Scientist: The target is a ParB/Sulfiredoxin domain-containing protein from Erysipelotrichales: MKIEAAALSEIQFKECAYPKTLKDSLKRIGLNFPIHVRKLRDGYQCVDGAKRLSAIQQILKEDPAFHKFQSIRILVVETARTAPPYHLHNHH

The starting binder is a nanobody, numbered sequentially along its chain: QLQLVESGGGLVQAGGSLRLSCTASGSLRIMGWFRQGPGKEREFVAYIIVATGSTYYADSVKGRFTISRDNAKNTLYLQMNSLKSEDTAVYYCAAQFIEDPDLDVWGKGTRVTVSS

The predicted pose of the binder on its target:
């Protein structure tokens, strides 16, 4: 099974607060474990990793050309299903 | 305490086998092995999802390496068979903990050298 790649814009997630140390670590060493996602018809939905995505979003806002996050490693952990819409937290 | 302790590295002949261990404390979501060879960037080797037991492998090790976990001992294993010189690297255990799934925790690494 392979880890896949996606642009930040292809991943739906709820923005959340994150420690500055997380952002600093992501800038220095990149994303180690993939973001866990559910496959949608048009993109992905974050299942686990919203803090990391929020930090990456800020990194790209500050430097849109930041090379490490022009693509983001993802792991599809489930296919999209007919679940009711609701606010998602960083767990299921 | 959030700690990872690796063991099992060493020198082995090409074609041989080696088993790495990583003991963790705390409640884990995902555990995995990464490696960094001489002059190379760190690369993913294998993951295991603690709750489901699902495993994921890099293509370069699939069929040769097996990740497993002993839930009772909270210990992660990497069985490495059919070793090649390209497998020479420092191998790192890493984990995400349930209480902070966005924080990666890393071991110090254990060196594996495969001689031809």
């Amino acid at each position: 099974m392979k880890i896949e790649a996606a642009a930040l814009s292809e991943i739906q997630f709820k923005e959340c607060a994150y420690p500055k140390t997380l952002k600093d670590s992501l800038k220095r060493i990149g994303l180690n474990f993939p973001i866990h996602v559910r496959k949608l018809r048009d993109g992905y939905q974050c299942v686990d990793g919203a803090k990391r995505l929020s930090a990456i979003q800020q990194i790209l806002k500050e430097d849109p050309a930041f090379h490490k996050f022009q693509s983001i490693r993802i792991l599809v952990v489930e296919t999209a299903r007919t679940a009711p819409p609701y606010h998602l937290h960083n767990h299921h | 305490q959030l700690q990872l302790v690796e063991s099992g590295g060493g020198l082995v002949q090409a074609g041989g086998s080696l088993r790495l261990s990583c003991t963790a404390s705390g409640s884990l979501r995902i555990m995995g092995w990464f490696r960094q060879g001489p002059g190379k960037e760190r690369e993913f080797v294998a993951y295991i999802i603690v709750a489901t037991g699902s495993t994921y492998y890099a293509d370069s090790v699939k069929g040769r390496f097996t990740i497993s976990r002993d839930n009772a001992k909270n210990t992660l294993y990497l069985q490495m068979n059919s070793l090649k010189s390209e497998d020479t690297a420092v191998y790192y255990c890493a984990a995400q903990f349930i209480e902070d799934p966005d924080l990666d925790v890393w071991g110090k690494g254990t060196r594996v050298t495969v001689s031809s």

Colleague: Every structure and outcome here is a computed prediction, with nothing measured in a lab.

Scientist: The first round mutates the binder with A94W, A95N and D102S. True or false: they weaken binding.

Colleague: True, predicted binding is weaker. In the starting design, our reference, A94 rests against the target's F33 and A95 grazes it, while D102 lies against target K51 and forms a salt bridge with target R52. The variant has no reliable placement. Crowding by tryptophan or loss of the charge could be responsible.

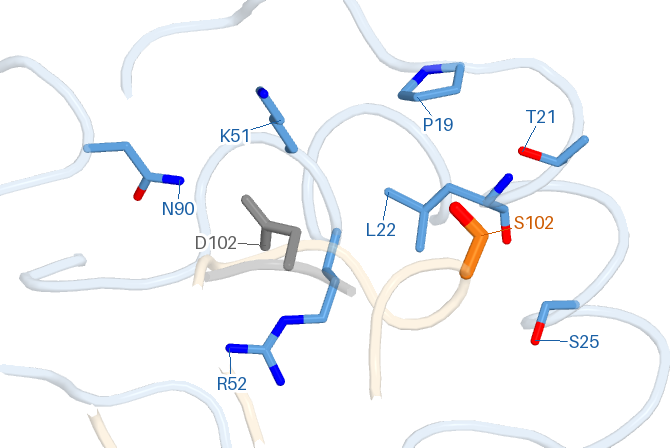
D102S, overlaid on the earlier design's pose near target K51 and R52, with the old side chain gray, the new one orange and target residues blue. Throughout, dashed lines are the polar contacts of just the one model drawn; a bond that most other predictions lack is treated as absent in the text.

Scientist: What do A94I, A95Y and D104I do to binding?

Colleague: They are predicted to weaken it. The binder's D104 hydrogen-bonds to target N32 and sits against target F33. An isoleucine side chain cannot make that bond, but with three mutations and no trustworthy pose, the cause stays open.

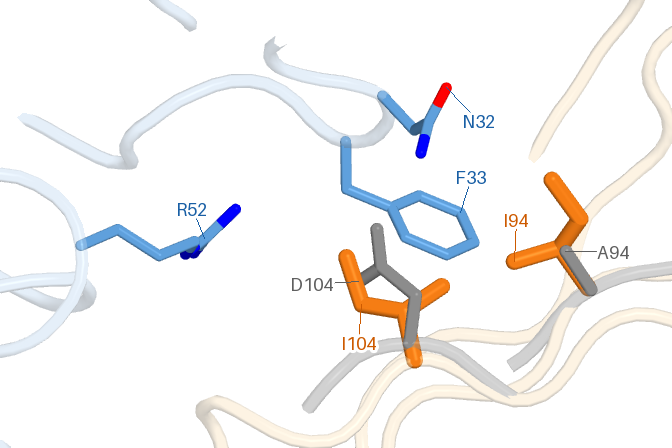
D104I and A94I, overlaid on the earlier design's pose beside target N32, F33 and R52.

Scientist: Is the I30V variant predicted to be the better binder?

Colleague: No, it comes out comparable, so the reference stays. Valine is one carbon smaller but meets the target's F33 as isoleucine does, suggesting that the extra carbon adds little.

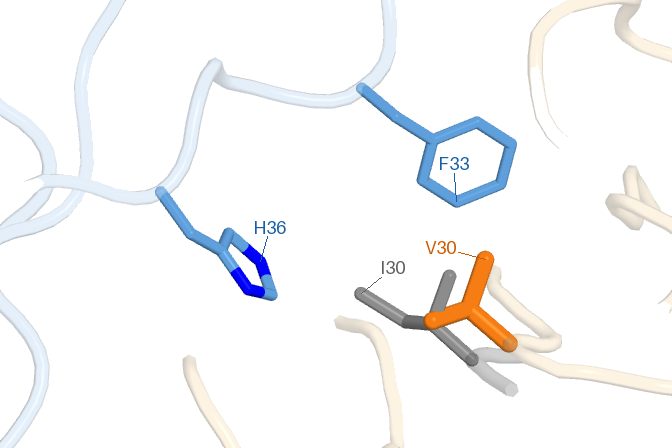
I30V with target F33 and H36.

Scientist: Rank I30D, A95Y and D102E, together, against the reference. Which binds more strongly?

Colleague: Neither; they look equivalent in the prediction, and the mutations are not kept. The binder's D30 only brushes target F33 and H36. Its E102 loses the salt bridge to target R52 and just skims L22 and K51, while binder Y56 gains contact with target I3. These mostly thinner contacts don't explain the unchanged result.

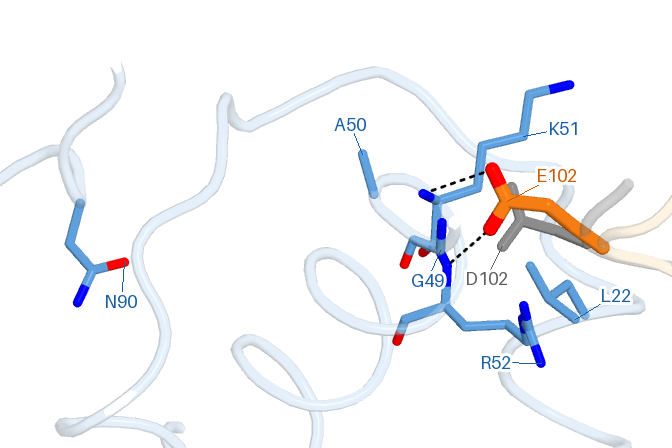
D102E near target L22, K51 and R52.

Scientist: Will the target be bound less tightly after M31A, G32I and Y47H?

Colleague: Yes, less tightly, by the prediction. The binder's M31 and G32 hardly reach target F33, but its Y47 lies against target I3, F33 and P34. Histidine may cover that nonpolar patch less well, or isoleucine may not fit where glycine sits. The variant's pose is too uncertain to tell.

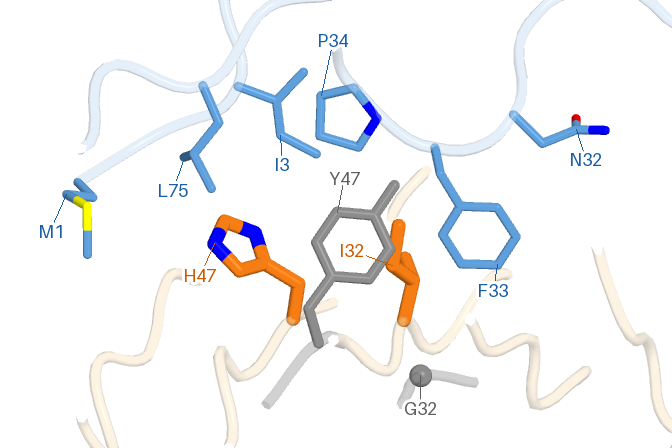
Y47H and G32I with target I3, N32, F33 and P34.

Scientist: After M31I, G32V and Y56W, how well does this binder bind?

Colleague: Less well than before, the model suggests, and again it finds no dependable pose. In the reference, binder Y56 leans on target M1 and L75. This round and the previous one both replace the binder's M31 and give G32 a branched side chain, so the tryptophan cannot be singled out.

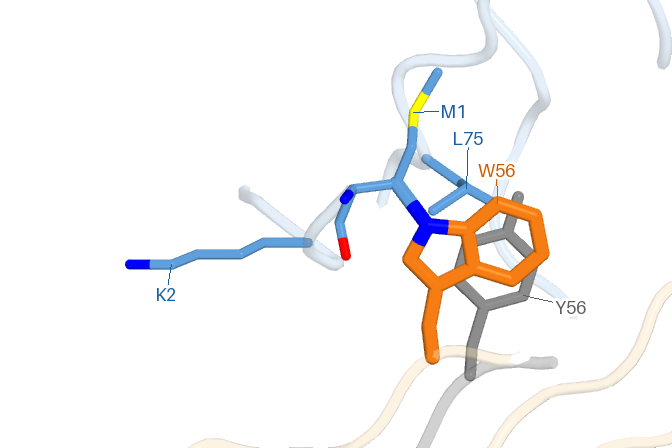
Y56W beside target M1, K2 and L75.

Scientist: True or false: I30E, A51S and D104E make this a weaker binder.

Colleague: False. It is predicted to be far stronger and becomes the reference. The binder's E30 keeps contact with target F33 and adds a hydrogen bond to target H36. Its E104 still bonds to target N32, but now also hydrogen-bonds to the backbone of N32 and F33 and nestles against both. Binder L103 picks up target L22, while S51, like the alanine before it, makes no lasting contact. Glutamate's reach plausibly helps at both 30 and 104, though no mutation is isolated.

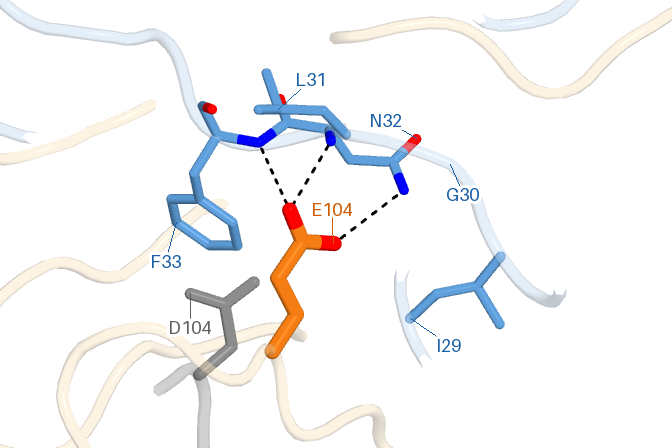
D104E with target L31, N32 and F33.

Scientist: What do R29Y and Y47N do to binding?

Colleague: They weaken it in the model. At binder position 29, a salt bridge to target D48 gives way to an uncharged side chain that touches and hydrogen-bonds to it. At 47, asparagine still meets target F33 but loses the tyrosine's contact with P34 and hydrogen bond to H36. Either the lost charge or the lost ring could matter.

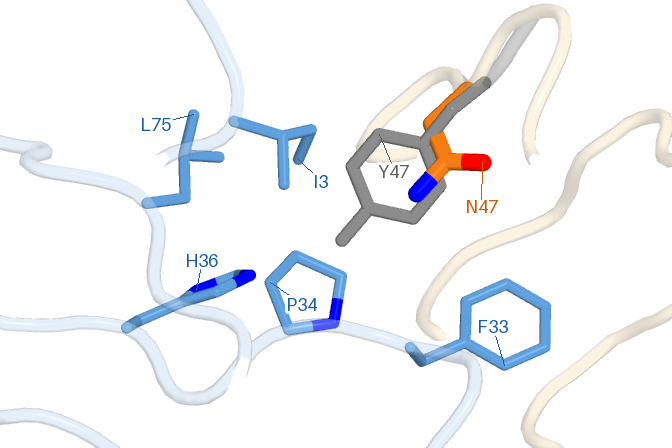
Y47N with target F33, P34 and H36.

Scientist: Is the variant with A94F and E104F predicted to be the better binder?

Colleague: No, far worse, and it cannot be placed with confidence. The binder's A94 and E104 both sit against target F33, so two new rings may overcrowd that spot. Phenylalanine also cannot replace glutamate's hydrogen bonds to the target backbone.

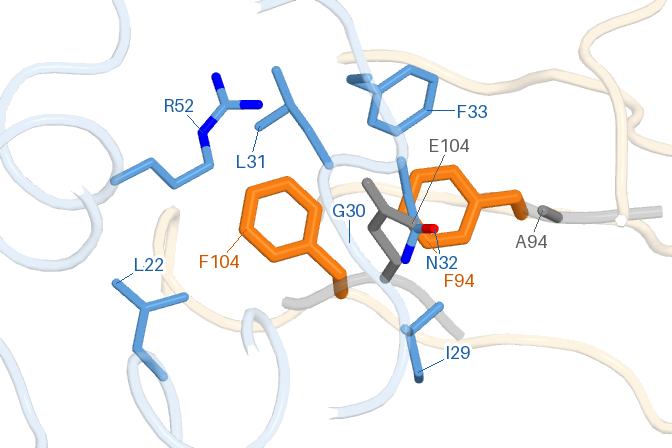
E104F and A94F near target N32 and F33.

Scientist: Rank R29K with L103T against the reference. Which binds more strongly?

Colleague: The variant is predicted to be stronger, and it becomes the reference. The binder's K29 keeps arginine's salt bridge to target D48 and still lies near the positive target R52. Its T103 gives up leucine's contact with target L22. The contacts don't explain the gain, and either mutation could be behind it.

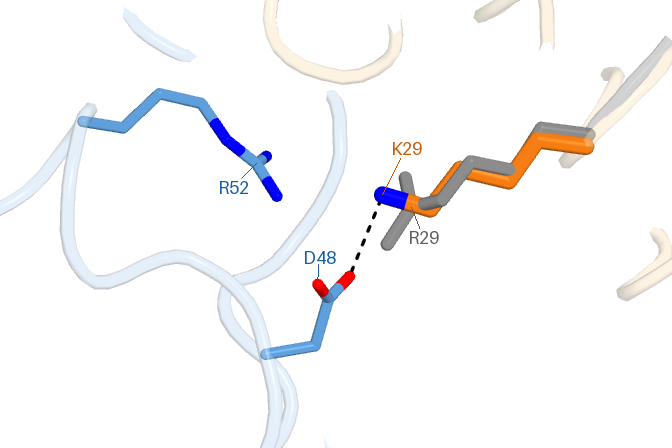
R29K with target D48 and R52.

Scientist: Will the target be bound less tightly after E104M?

Colleague: Yes, far less tightly, as computed. Methionine still lies against target N32 and F33, but the hydrogen bonds to them are gone. Elsewhere, binder D59 loses its salt bridge to target K2, A94 parts from target F33, and D102 leaves target L22 and sits near the negative target D48. Since this is a lone mutation to a side chain of similar length, it suggests that the site needs glutamate's hydrogen-bonding tip.

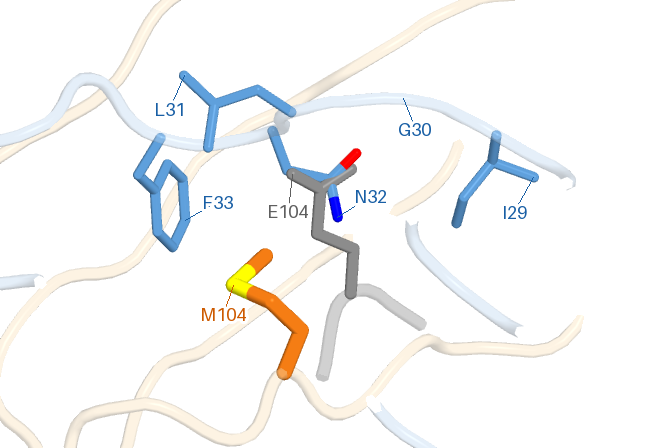
E104M beside target L31, N32 and F33.

Scientist: After Y56F, how well does the nanobody bind?

Colleague: It is expected to bind about as well as before, so the reference keeps Y56. Either ring rests on the target's nonpolar M1 and L75, which suggests the hydroxyl is dispensable. The salt bridge from binder D59 to target K2 disappears here too, so it seems to matter little.

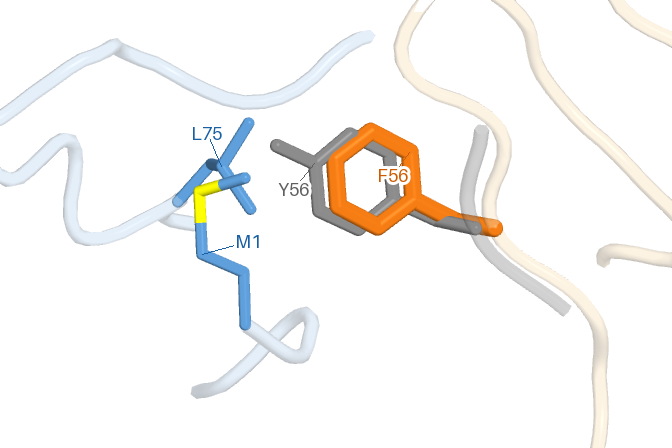
Y56F with target M1 and L75.

Scientist: True or false: A94V and E104I weaken binding.

Colleague: True, predicted binding is much weaker, with no reliable pose. Isoleucine cannot supply the hydrogen bonds that binder E104 makes to target N32 and F33, which fits the methionine result. Valine at 94 may also crowd target F33, but its share is unknown.

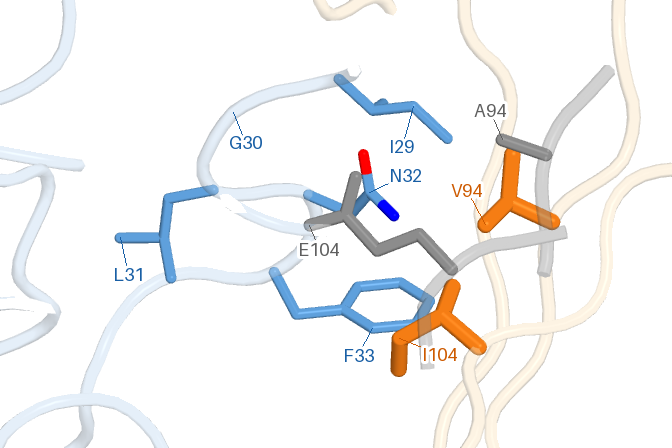
E104I and A94V near target N32 and F33.

Scientist: What do K29R and G32K do to binding?

Colleague: They weaken it greatly in the prediction. Arginine retains the salt bridge to target D48. Where glycine only grazes target F33, the binder's K32 presses against it and hydrogen-bonds to the backbone of target N32. However, binder F34 loses target F33, F44 loses target I3, and D59 loses target K2. Earlier references accommodate R29, so I suspect the new lysine displaces its neighbours, though the reversion may cost something too.

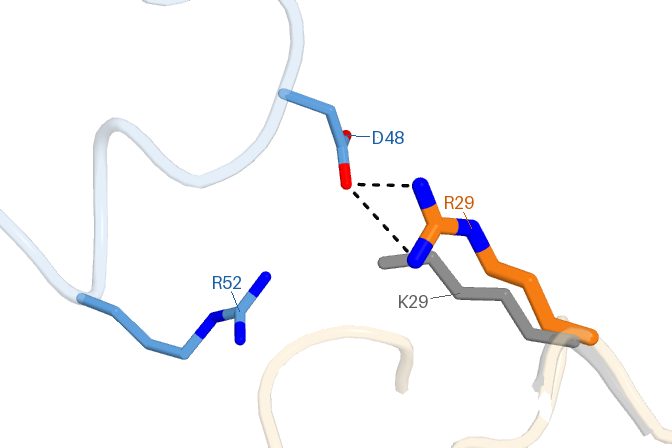
K29R with target D48 and R52.

Scientist: Is the variant with I49F, A95V and D102I predicted to bind better?

Colleague: No, far worse. The binder's F49 keeps contact with target H36 and adds L75, and V95 still scarcely meets target F33. Its I102 lies against target P19 and L22 but loses K51 and the R52 salt bridge; binder D59 again loses target K2. A nonpolar residue may suit that positive patch poorly. Yet the earlier variant carrying D102E loses the R52 bridge without a net penalty, so that loss is an incomplete explanation.

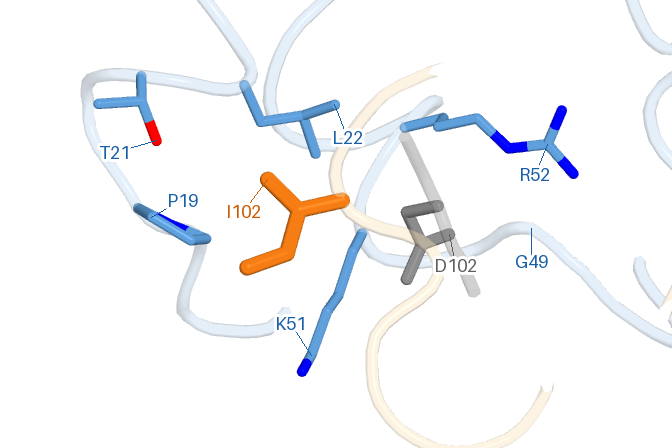
D102I among target P19, L22, K51 and R52.

Scientist: Rank K29N with E30N against the reference. Which binds more strongly?

Colleague: The reference, by a wide predicted margin. The binder's N29 loses the salt bridge to target D48 and finds no stable partner. Its N30 only brushes target F33 and H36, without glutamate's hydrogen bond. Binder Y56 gains target I3, while D102 loses target K51. Short, neutral side chains seem a poor match here. Since a similarly detached D30 is tolerated in an earlier combination, position 29 may account for much of the drop.

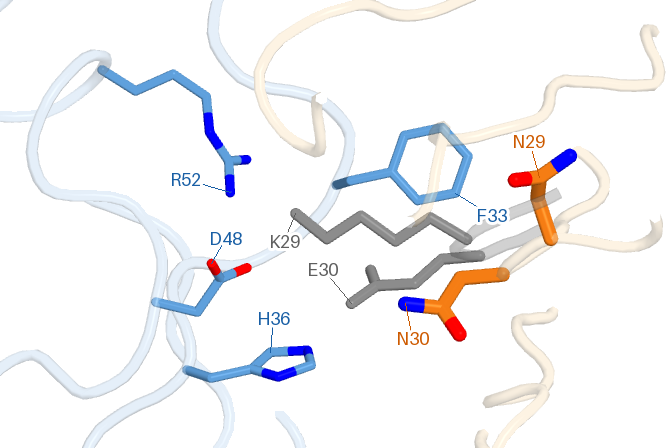
E30N and K29N with target F33, H36, D48 and R52.

Scientist: Will the target be bound less tightly after Q96L?

Colleague: No, more tightly, according to the model, and the mutation is kept. Both side chains sit against target F33. Leucine probably suits that aromatic ring better because it offers a nonpolar surface, with no amide to pull away from water.

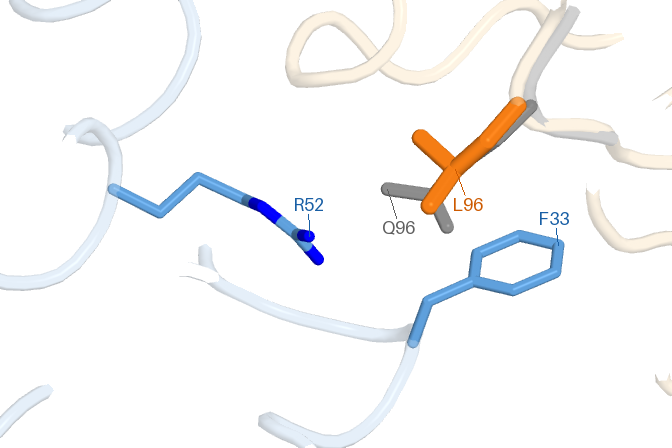
Q96L with target F33 and R52.

Scientist: Which design comes out best overall?

Colleague: That one, which is predicted to bind far better than the start. It carries R29K, I30E, A51S, Q96L, L103T and D104E: QLQLVESGGGLVQAGGSLRLSCTASGSLKEMGWFRQGPGKEREFVAYIIVSTGSTYYADSVKGRFTISRDNAKNTLYLQMNSLKSEDTAVYYCAALFIEDPDTEVWGKGTRVTVSS

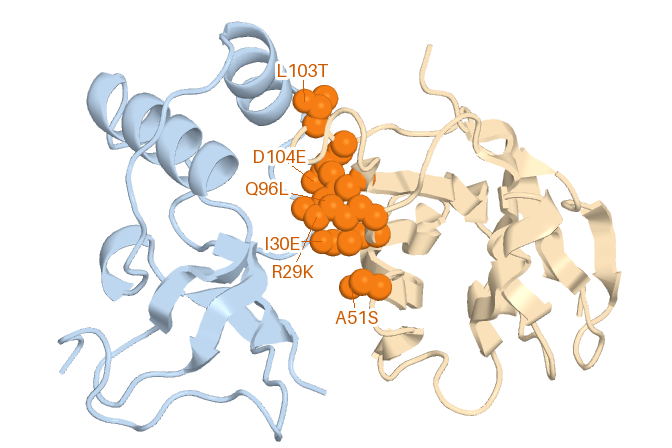
The whole final complex, with the target pale blue, the binder pale orange and the side chains that differ from the start as orange spheres.

Scientist: So what does this target want from a binder?

Colleague: The predictions favor a close fit around the target's N32 and F33. The binder surrounds the F33 ring with F34, Y47, A94 and L96, and leucine is preferred to glutamine at 96. Binder R42 hydrogen-bonds to target N32, and W106 rests against it. The clearest polar preference is glutamate at binder position 104, which reaches the target backbone there.

Around that centre, the favored binder has a positive K29 facing target D48, E30 and Y47 hydrogen-bonding to target H36, and an acidic D102 beside target K51 and R52, though the evidence for these comes from combined mutations. Binder F44 covers target I3, I49 meets target H36, and either tyrosine or phenylalanine serves at 56, against target M1 and L75.

Scientist: And what should a design avoid?

Colleague: Above all, the predictions disfavor a nonpolar side chain at binder position 104. Every variant that enlarges the binder's G32 or A94, replaces Y47 or removes the charge at 29 also fares worse, although always alongside other mutations. The favored course is to keep those small residues small, and to add nonpolar surface against target F33 only where it preserves the surrounding hydrogen bonds.